Biochemist: A tryptophan on a strand stands out in this site on our target, a GP-PDE domain-containing protein from Carnobacteriaceae.

The target sequence is: MTLNLAHRGFSGKYPENTMIAFQKAFEVGADGIELDVQLTKDGTVVIFHDDTLERLTSSKGQLTNYTLEELKSLSINSKGQEELAEQKIPTLKEYFEWVQDKNLLTNVELKTVNGNDIGLEKKVLKMIEEYGLENQVIISSFHKENMIRVKKLNATIQTGLLISKCTKQIIQKAKEIGMNYIHPNALSLNEELIEYADNYDLKINAWTINEKLDLEKAVKVGINAIITDFPDRLKKIQDKLSV

The starting minibinder, 73 residues long, is: MSAAAAQRAELLAIMRRLQALNDAGDPDDPADRLAFRQNILALFAIMSEAEDDGLGDEVDAQEDEIDRLLYAR

Backbone model:
Amino acid sequence: MTLNLAHRGFSGKYPENTMIAFQKAFEVGADGIELDVQLTKDGTVVIFHDDTLERLTSSKGQLTNYTLEELKSLSINSKGQEELAEQKIPTLKEYFEWVQDKNLLTNVELKTVNGNDIGLEKKVLKMIEEYGLENQVIISSFHKENMIRVKKLNATIQTGLLISKCTKQIIQKAKEIGMNYIHPNALSLNEELIEYADNYDLKINAWTINEKLDLEKAVKVGINAIITDFPDRLKKIQDKLSV
Amino acid sequence: MSAAAAQRAELLAIMRRLQALNDAGDPDDPADRLAFRQNILALFAIMSEAEDDGLGDEVDAQEDEIDRLLYAR
């Protein structure tokens, strides 16, 4: 069965990468949650997509210039839903404390400048081990350097390479560096590439699929997972097809 | 202008339109979602043509920016 992965949580309806978005994804029956992690100035792993604060908060500048305390003073933009106005940037620790007693997969995307070694991989892997979540996590990045480093630190953790335009060459490269998954943009896929990835024993977690017709098509094709802003739509489609 | 220069200009123009949609577009607006989809497809088409026509180095140089443009949403 194709897995239902909530992109930054239930981000189609709730503020992305917030605890409420994660909770609502769980409530609507997502199989897992995809989220983005970065390091603060003082070395804390936080959940936030952009390298700058402007899109999602009232503050400006590089997230990496802020301490955790400074970031916790900010509120995430509620998209005009005043009841959600108090959402804060979560830490990965807060997320793991919440998820550890749930049957959810977590796809952790590493966000670094150019794949640079700033210690993010090691901190994330250590926290996964501390919470006993090794069998419930996939680590992903656009940067091969991050993913090579993850595999050196933990050879058995599940890993995925994020890809904008999927090609046979990139599929070969993902296998060469020891990935378990490719995470391609769904619009770059076709039947030939899906078959090619299958021949390399690489599972496909495609992003970002939101339109109902595209969701139905992806479920019928039977890719490993769909990364979607609307886990509720995907759940309804999957429930209809299982009946 | 040479064919390669025209293709480079087209690549950069598509990237600018994706940036404008990321900056000012509304992901809840069906028209903006359609425009984003159409520009992604155009991007992938020009990337394929660039490889055939010898612009692969320019596409490689833009790889990080392309990733950022497509995954910003």
């Amino acid at each position: 069965m194709t897995l239902n992965l909530a992109h930054r949580g239930f981000s189609g309806k709730y503020p992305e990468n917030t605890m409420i978005a994660f909770q609502k994804a769980f409530e609507v029956g997502a199989d897992g949650i995809e989220l983005d992690v970065q390091l603060t100035k003082d070395g804390t792993v936080v959940i936030f997509h952009d390298d700058t604060l402007e899109r999602l908060t009232s503050s400006k500048g590089q997230l990496t210039n802020y301490t955790l305390e400074e970031l916790k003073s900010l509120s995430i933009n509620s998209k005009g839903q005043e009841e959600l106005a108090e959402q804060k940037i979560p830490t990965l620790k807060e997320y793991f404390e919440w998820v550890q007693d749930k049957n959810l997969l977590t796809n952790v995307e590493l966000k670094t400048v150019n794949g640079n070694d700033i210690g993010l991989e090691k901190k994330v892997l250590k926290m996964i081990e501390e919470y006993g979540l090794e069998n419930q996590v996939i680590i992903s990045s656009f940067h091969k350097e991050n993913m090579i480093r993850v595999k050196k630190l933990n050879a058995t953790i599940q890993t995925g390479l994020l890809i904008s335009k999927c090609t046979k060459q990139i599929i070969q490269k993902a296998k060469e560096i020891g990935m378990n998954y490719i995470h391609p943009n769904a619009l770059s896929l076709n039947e030939e590439l899906i078959e090619y990835a299958d021949n390399y024993d690489l599972k496909i977690n495609a992003w970002t699929i939101n339109e109902k017709l595209d969701l139905e098509k992806a479920v019928k094709v039977g890719i490993n997972a769909i990364i979607t802003d609307f886990p509720d739509r995907l759940k309804k489609i999957q429930d209809k097809l299982s009946v | 202008m040479s064919a390669a220069a025209a293709q480079r200009a087209e690549l950069l123009a598509i990237m600018r339109r994706l940036q404008a949609l990321n900056d000012a577009g509304d992901p809840d607006d069906p028209a903006d979602r359609l425009a984003f989809r159409q520009n992604i497809l155009a991007l992938f088409a020009i990337m394929s043509e660039a490889e055939d026509d010898g612009l692969g180095d320019e596409v490689d140089a833009q790889e990080d920016e392309i990733d950022r443009l497509l995954y910003a949403r």

How do they meet?

Structural biologist: That tryptophan is the target's Trp207, and Leu70 and Tyr71 from the binder's third helix rest against it. The binder's second helix runs past the target's Lys165 and Leu187, with arginines reaching the target's Glu211 and Asp214. All the structures and binding effects we discuss are computed predictions, not laboratory measurements.

Biochemist: With that design as the baseline, what does lysine in place of the binder's Leu70 do?

Structural biologist: It is predicted to diminish binding sharply. Leucine lies against the target's Trp207, while the lysine mutant cannot be placed reliably. A charged tip is probably a poor replacement for hydrocarbon beside this ring.

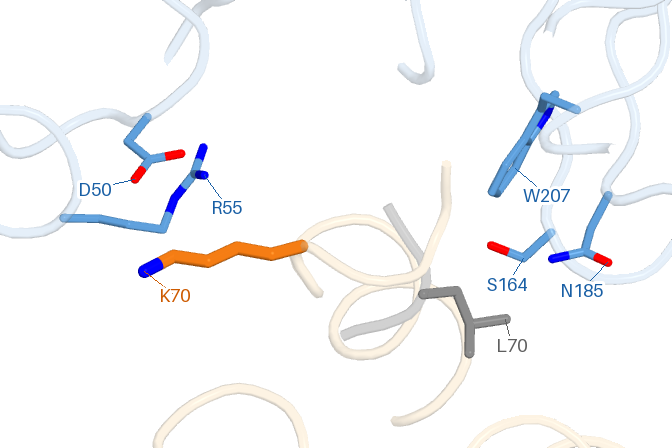
Lysine (orange) in place of the binder's Leu70 (gray), overlaid on the earlier pose, with target residues including Ser164, Asn185 and Trp207 in blue. Dashes in these pictures mark polar contacts in a single prediction; only those that persist from model to model count as bonds in the text.

Biochemist: And tyrosine in place of Phe44, on the binder's second helix?

Structural biologist: That ranks far worse. Phenylalanine nestles among the target's Ser164, Lys165, Asn185, Leu187 and Ser188, and with tyrosine the binding arrangement becomes uncertain. Only a hydroxyl is added, so I infer that it lacks room or a suitable partner.

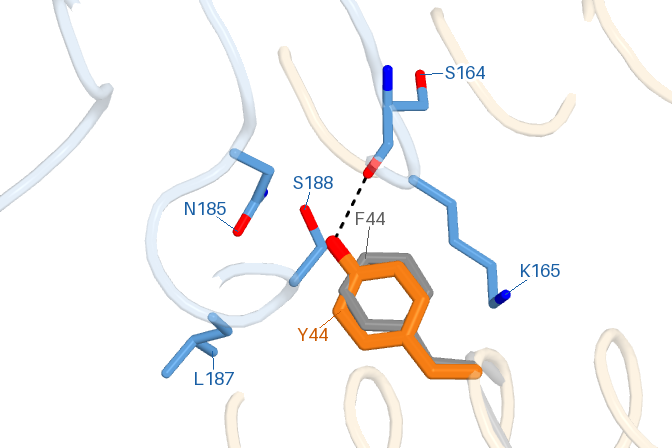
Tyrosine in place of the binder's Phe44, with the target's Ser164, Lys165, Asn185, Leu187 and Ser188.

Biochemist: What about glycine in place of Met47, on the same helix?

Structural biologist: A large predicted loss. Methionine leans on the target's Lys165, which glycine hardly reaches. The binder's Phe44 gains a backbone hydrogen bond to that lysine, while its Tyr71 loses one to the target's His49. Lost packing and glycine's tendency to loosen helices could both contribute.

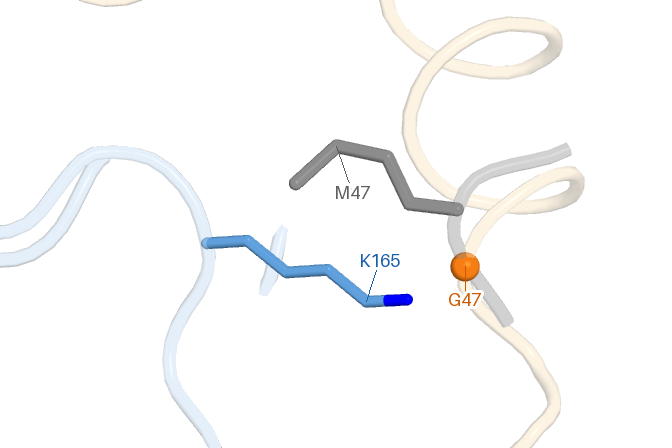
Glycine in place of the binder's Met47, with the target's Lys165.

Biochemist: How does leucine in place of the binder's Phe44 fare?

Structural biologist: It ranks far worse, and no dependable complex emerges. Leucine is still hydrophobic, but it probably cannot reproduce the flat ring's fit between the target's Lys165 and Leu187.

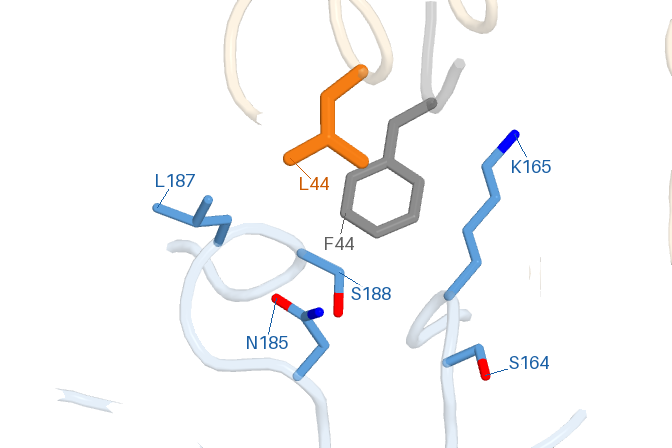
Leucine in place of the binder's Phe44, among target residues including Lys165, Asn185 and Leu187.

Biochemist: Take glutamate in place of Arg37, on the binder's second helix.

Structural biologist: That is predicted to diminish binding greatly. Arginine touches the target's Leu187 and forms a salt bridge with its Asp214. Glutamate keeps the leucine contact but loses the bridge. The likely cause is that attraction between opposite charges turns into repulsion between two acids.

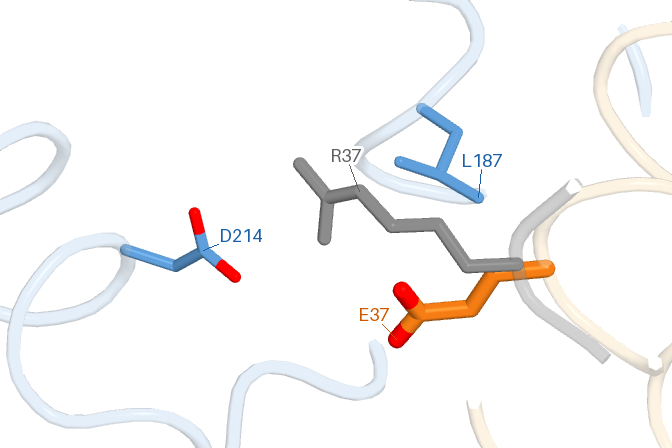
Glutamate in place of the binder's Arg37, with the target's Leu187 and Asp214.

Biochemist: What happens with glutamine in place of the binder's Leu70?

Structural biologist: The mutant ranks far worse. Its position on the target is too uncertain to say what replaces leucine's contact with the target's Trp207. Glutamine is neutral, which suggests that polarity is unwelcome here even without a charge.

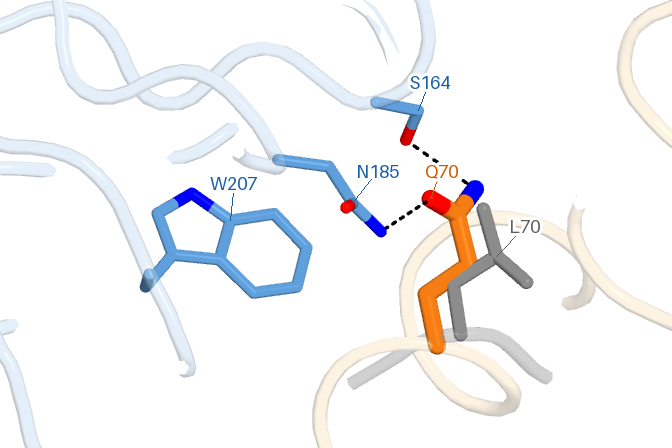
Glutamine in place of the binder's Leu70, with the target's Ser164, Asn185 and Trp207.

Biochemist: And lysine in place of the binder's Phe44?

Structural biologist: A steep predicted loss, with no trustworthy geometry to inspect. The substitution removes the ring that fits against the target's Leu187 and its neighbours, and it may bring a positive charge close to the target's own Lys165.

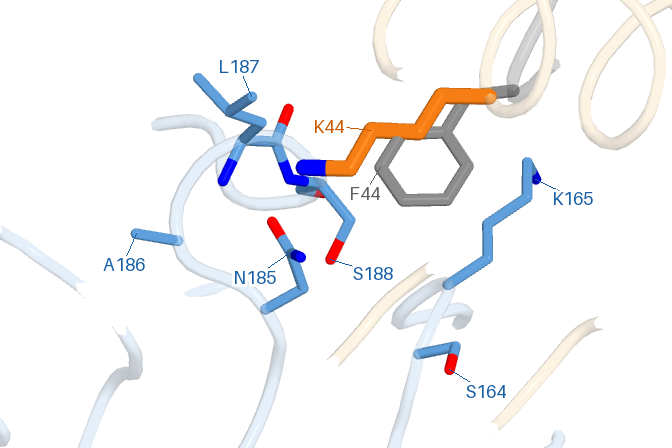
Lysine in place of the binder's Phe44, overlaid on the earlier pose, with target residues including Lys165, Ala186 and Leu187.

Biochemist: What does tryptophan in place of Ser48 do on the binder's second helix?

Structural biologist: It is predicted to diminish binding severely. Serine makes a hydrogen bond to the target's Lys165, whereas the mutant has no well-defined docking. Tryptophan may be too bulky, though this substitution alone cannot separate crowding from removal of the serine's bond.

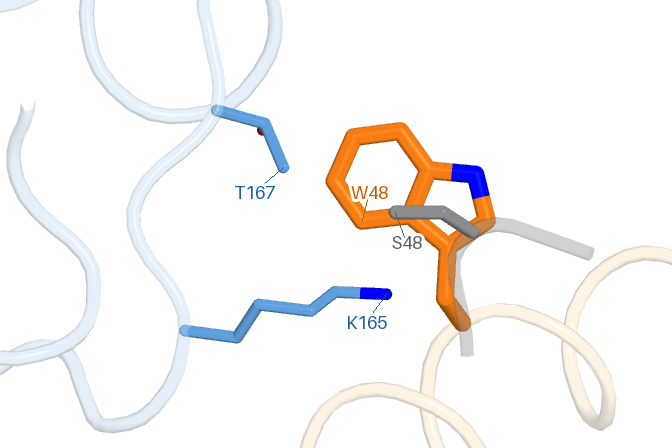
Tryptophan in place of the binder's Ser48, with the target's Lys165 and Thr167.

Biochemist: How about serine in place of Ile40, also on that helix?

Structural biologist: It ranks far worse. Isoleucine presses against the target's Leu187, and with serine the model cannot settle on a placement. Serine probably offers too little nonpolar surface to cover the leucine.

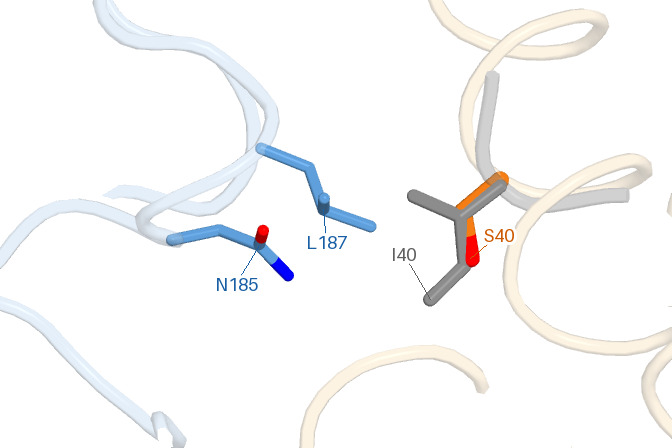
Serine in place of the binder's Ile40, with the target's Asn185 and Leu187.

Biochemist: And threonine in place of the binder's Ile40?

Structural biologist: That is predicted to boost binding, and the mutant becomes the baseline. Threonine keeps isoleucine's contact with the target's Leu187. Unlike serine, it is branched and carries a methyl group, which may preserve the packing. The contacts don't reveal why it surpasses isoleucine.

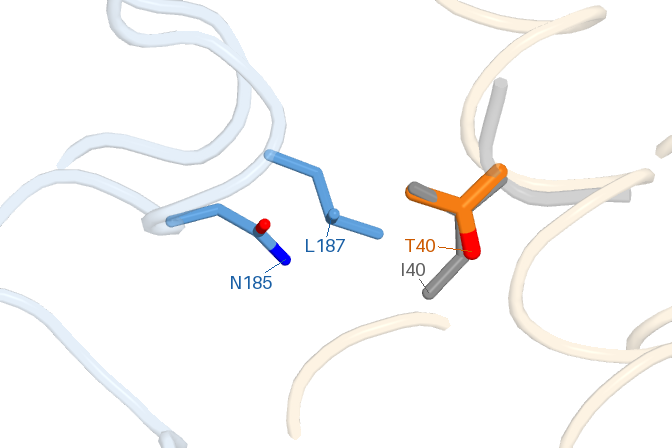
Threonine in place of the binder's Ile40, with the target's Asn185 and Leu187.

Biochemist: On that baseline, what about glutamine in place of Glu63, in the binder's third helix?

Structural biologist: A predicted gain, so Gln63 is carried forward with Thr40. Glutamate only grazes the target's Lys144, and glutamine only brushes its Ser164. A negative charge disappears from the interface's edge, but such faint contacts don't explain the result.

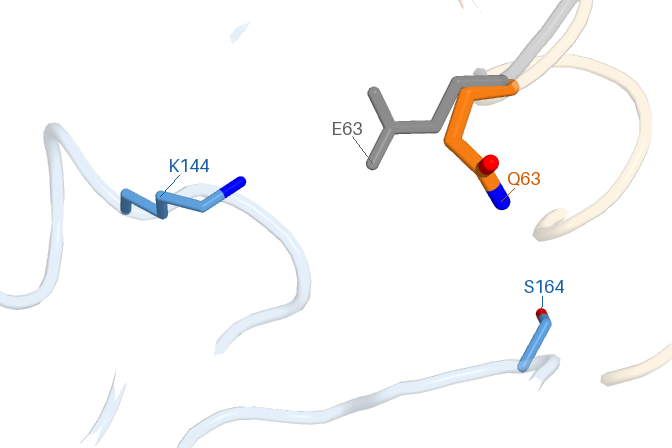
Glutamine in place of the binder's Glu63, with the target's Lys144 and Ser164.

Biochemist: How does valine in place of the binder's Leu70 compare?

Structural biologist: It ranks worse, so leucine stays. Valine still meets the target's Trp207, but other contacts go: binder Arg33 stops packing against target Glu211, binder Tyr71 stops packing against target His49, and binder Arg73 loses a backbone hydrogen bond to target Thr208. The shorter side chain may change how the binder sits.

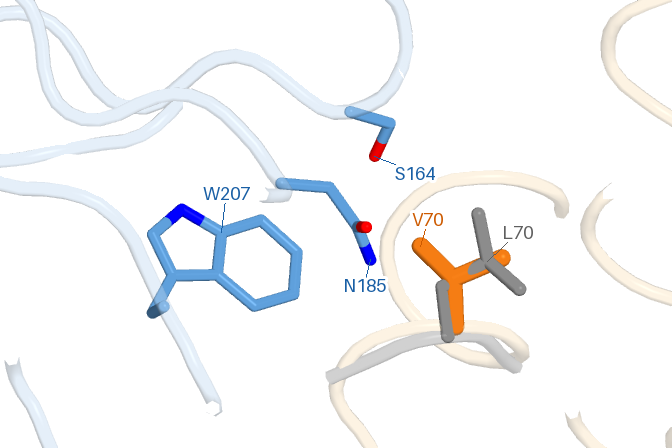
Valine in place of the binder's Leu70, with the target's Ser164, Asn185 and Trp207.

Biochemist: What about isoleucine in place of the binder's Phe44?

Structural biologist: The predicted loss is large. Isoleucine retains the ring's contacts with the target's Lys165, Leu187 and Ser188, but misses Ser164 and Asn185. It seems to fill only part of the space that phenylalanine spans.

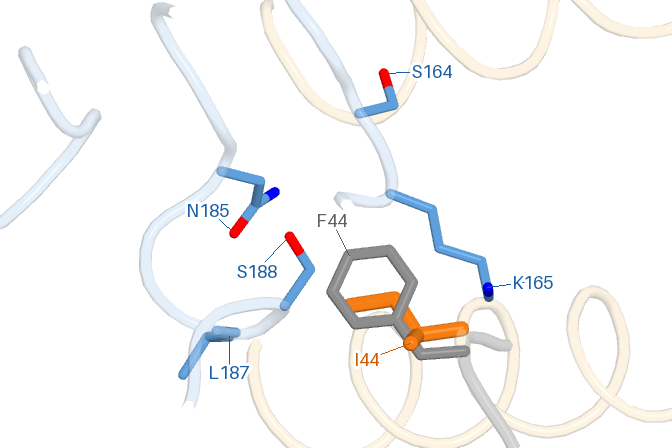
Isoleucine in place of the binder's Phe44, with the target's Ser164, Lys165, Asn185, Leu187 and Ser188.

Biochemist: And aspartate in place of the binder's Met47?

Structural biologist: That is predicted to diminish binding. Methionine lies along the target's Lys165, whereas aspartate holds no lasting contact with the target, despite a charge opposite to lysine's. The binder's Phe44 gains a backbone hydrogen bond to that lysine, as it does in the glycine mutant. Both results suggest that nonpolar reach matters here.

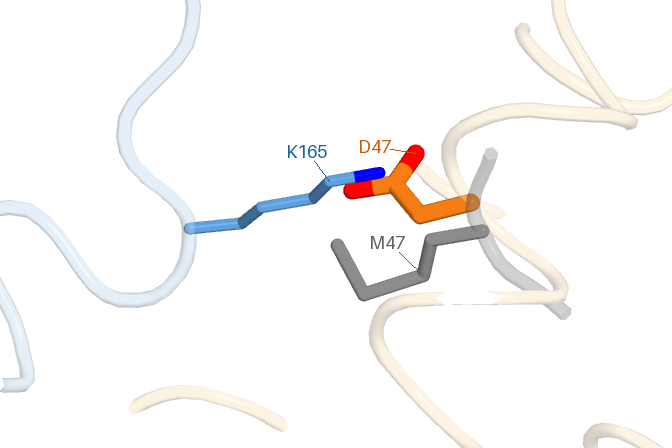
Aspartate in place of the binder's Met47, with the target's Lys165.

Biochemist: Where does tryptophan in place of the binder's Phe44 rank?

Structural biologist: Far worse than the baseline. Phenylalanine's fit between the target's Lys165 and Leu187 gives way to an unresolved arrangement. The double ring is probably too large, so being aromatic does not appear to be enough.

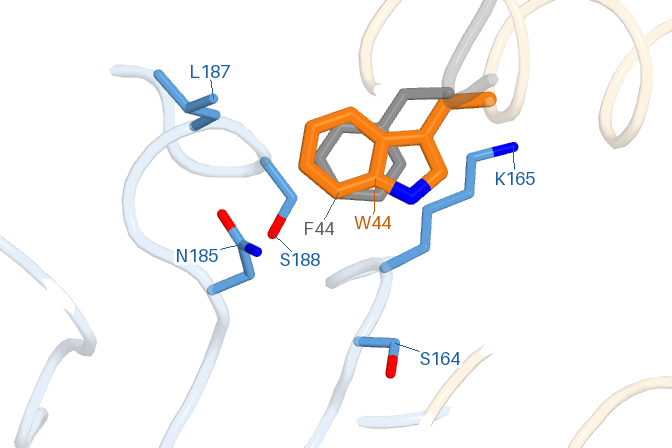
Tryptophan in place of the binder's Phe44, among target residues including Lys165, Asn185 and Leu187.

Biochemist: What does alanine in place of the binder's Ser48 do?

Structural biologist: Predicted binding is essentially unchanged, and the baseline keeps serine. Alanine gives up the hydrogen bond to the target's Lys165 and just skims that residue. The bond therefore seems dispensable, making bulk the likelier problem with tryptophan at this position.

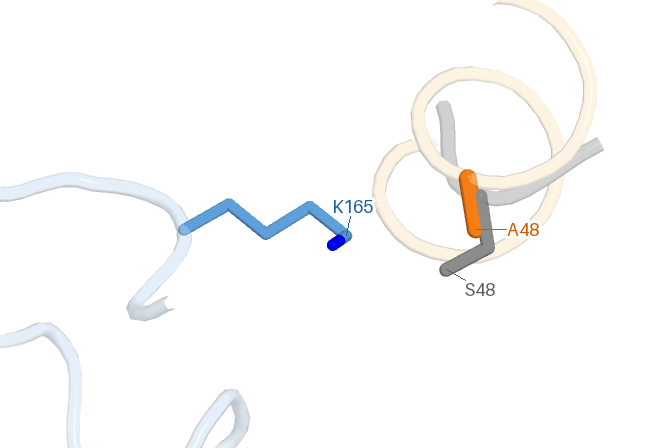
Alanine in place of the binder's Ser48, with the target's Lys165.

Biochemist: And serine in place of Tyr71, on the binder's third helix?

Structural biologist: It ranks better and joins the baseline. Tyrosine hydrogen-bonds to the target's His7, Glu34 and Glu109, sits against its His7, His49, Glu109, Phe142 and Trp207, and makes a backbone hydrogen bond to its Arg8. Serine keeps the Arg8 bond and the Phe142 and Trp207 contacts, and now meets His49 through a backbone hydrogen bond. The binder's Ala72 also gains a backbone bond to the target's Arg8. Perhaps the smaller residue lets the main chain settle more comfortably, and tyrosine's bonds scarcely repay the cost of stripping water from those polar groups.

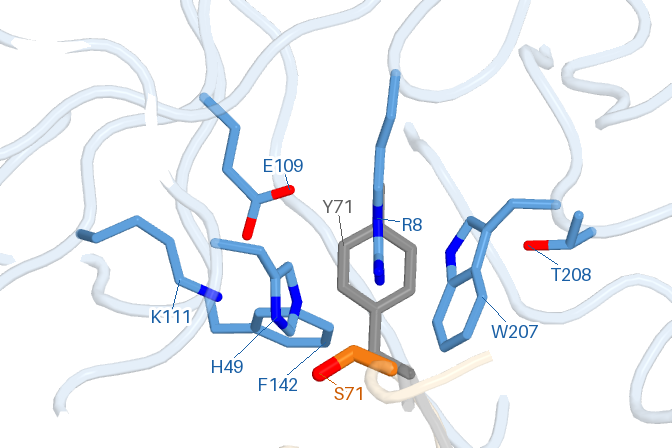
Serine in place of the binder's Tyr71, with target residues including Arg8, His49, Glu109, Phe142 and Trp207.

Biochemist: Which design is best overall?

Structural biologist: The one with threonine in place of Ile40, glutamine in place of Glu63 and serine in place of Tyr71. It ranks far better than the start, and its interface is predicted with confidence.

Its sequence is: MSAAAAQRAELLAIMRRLQALNDAGDPDDPADRLAFRQNTLALFAIMSEAEDDGLGDEVDAQQDEIDRLLSAR

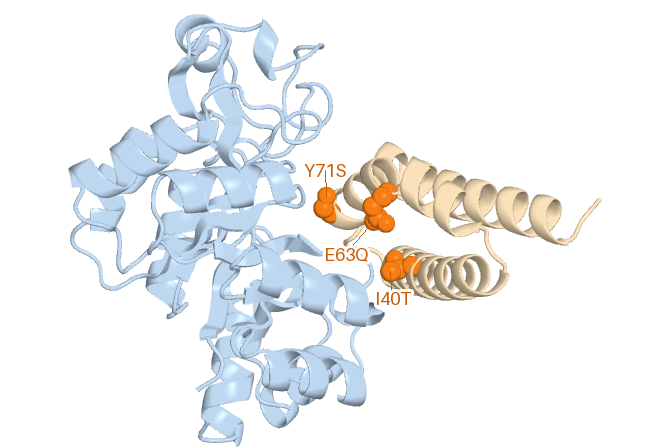
The whole final complex, with the target in pale blue, the binder in pale orange and the binder's Thr40, Gln63 and Ser71 side chains as orange spheres.

Biochemist: So what does this target want from a binder?

Structural biologist: On the binder's second helix, the predictions favor phenylalanine at 44, between the target's Lys165 and Leu187, over every replacement tried. They favor arginine at 37 for the target's Asp214, a branched residue at 40, preferably threonine, for its Leu187, and methionine's long nonpolar chain at 47 for its Lys165. Position 48 accepts a small residue, serine or alanine.

On the third helix, they favor leucine at 70 against the target's Trp207, glutamine over glutamate at 63, and serine over tyrosine at 71, with backbone bonds to the target's Arg8 and His49. Binder Arg33 also pairs with target Glu211, and binder Asp67 meets target Phe142 and Ser164, though no mutant tests either.

The substitutions to avoid, by these predictions, are an acid at 37, serine at 40, a different shape at 44, glycine or aspartate at 47, great bulk at 48, and a polar or shorter side chain at 70.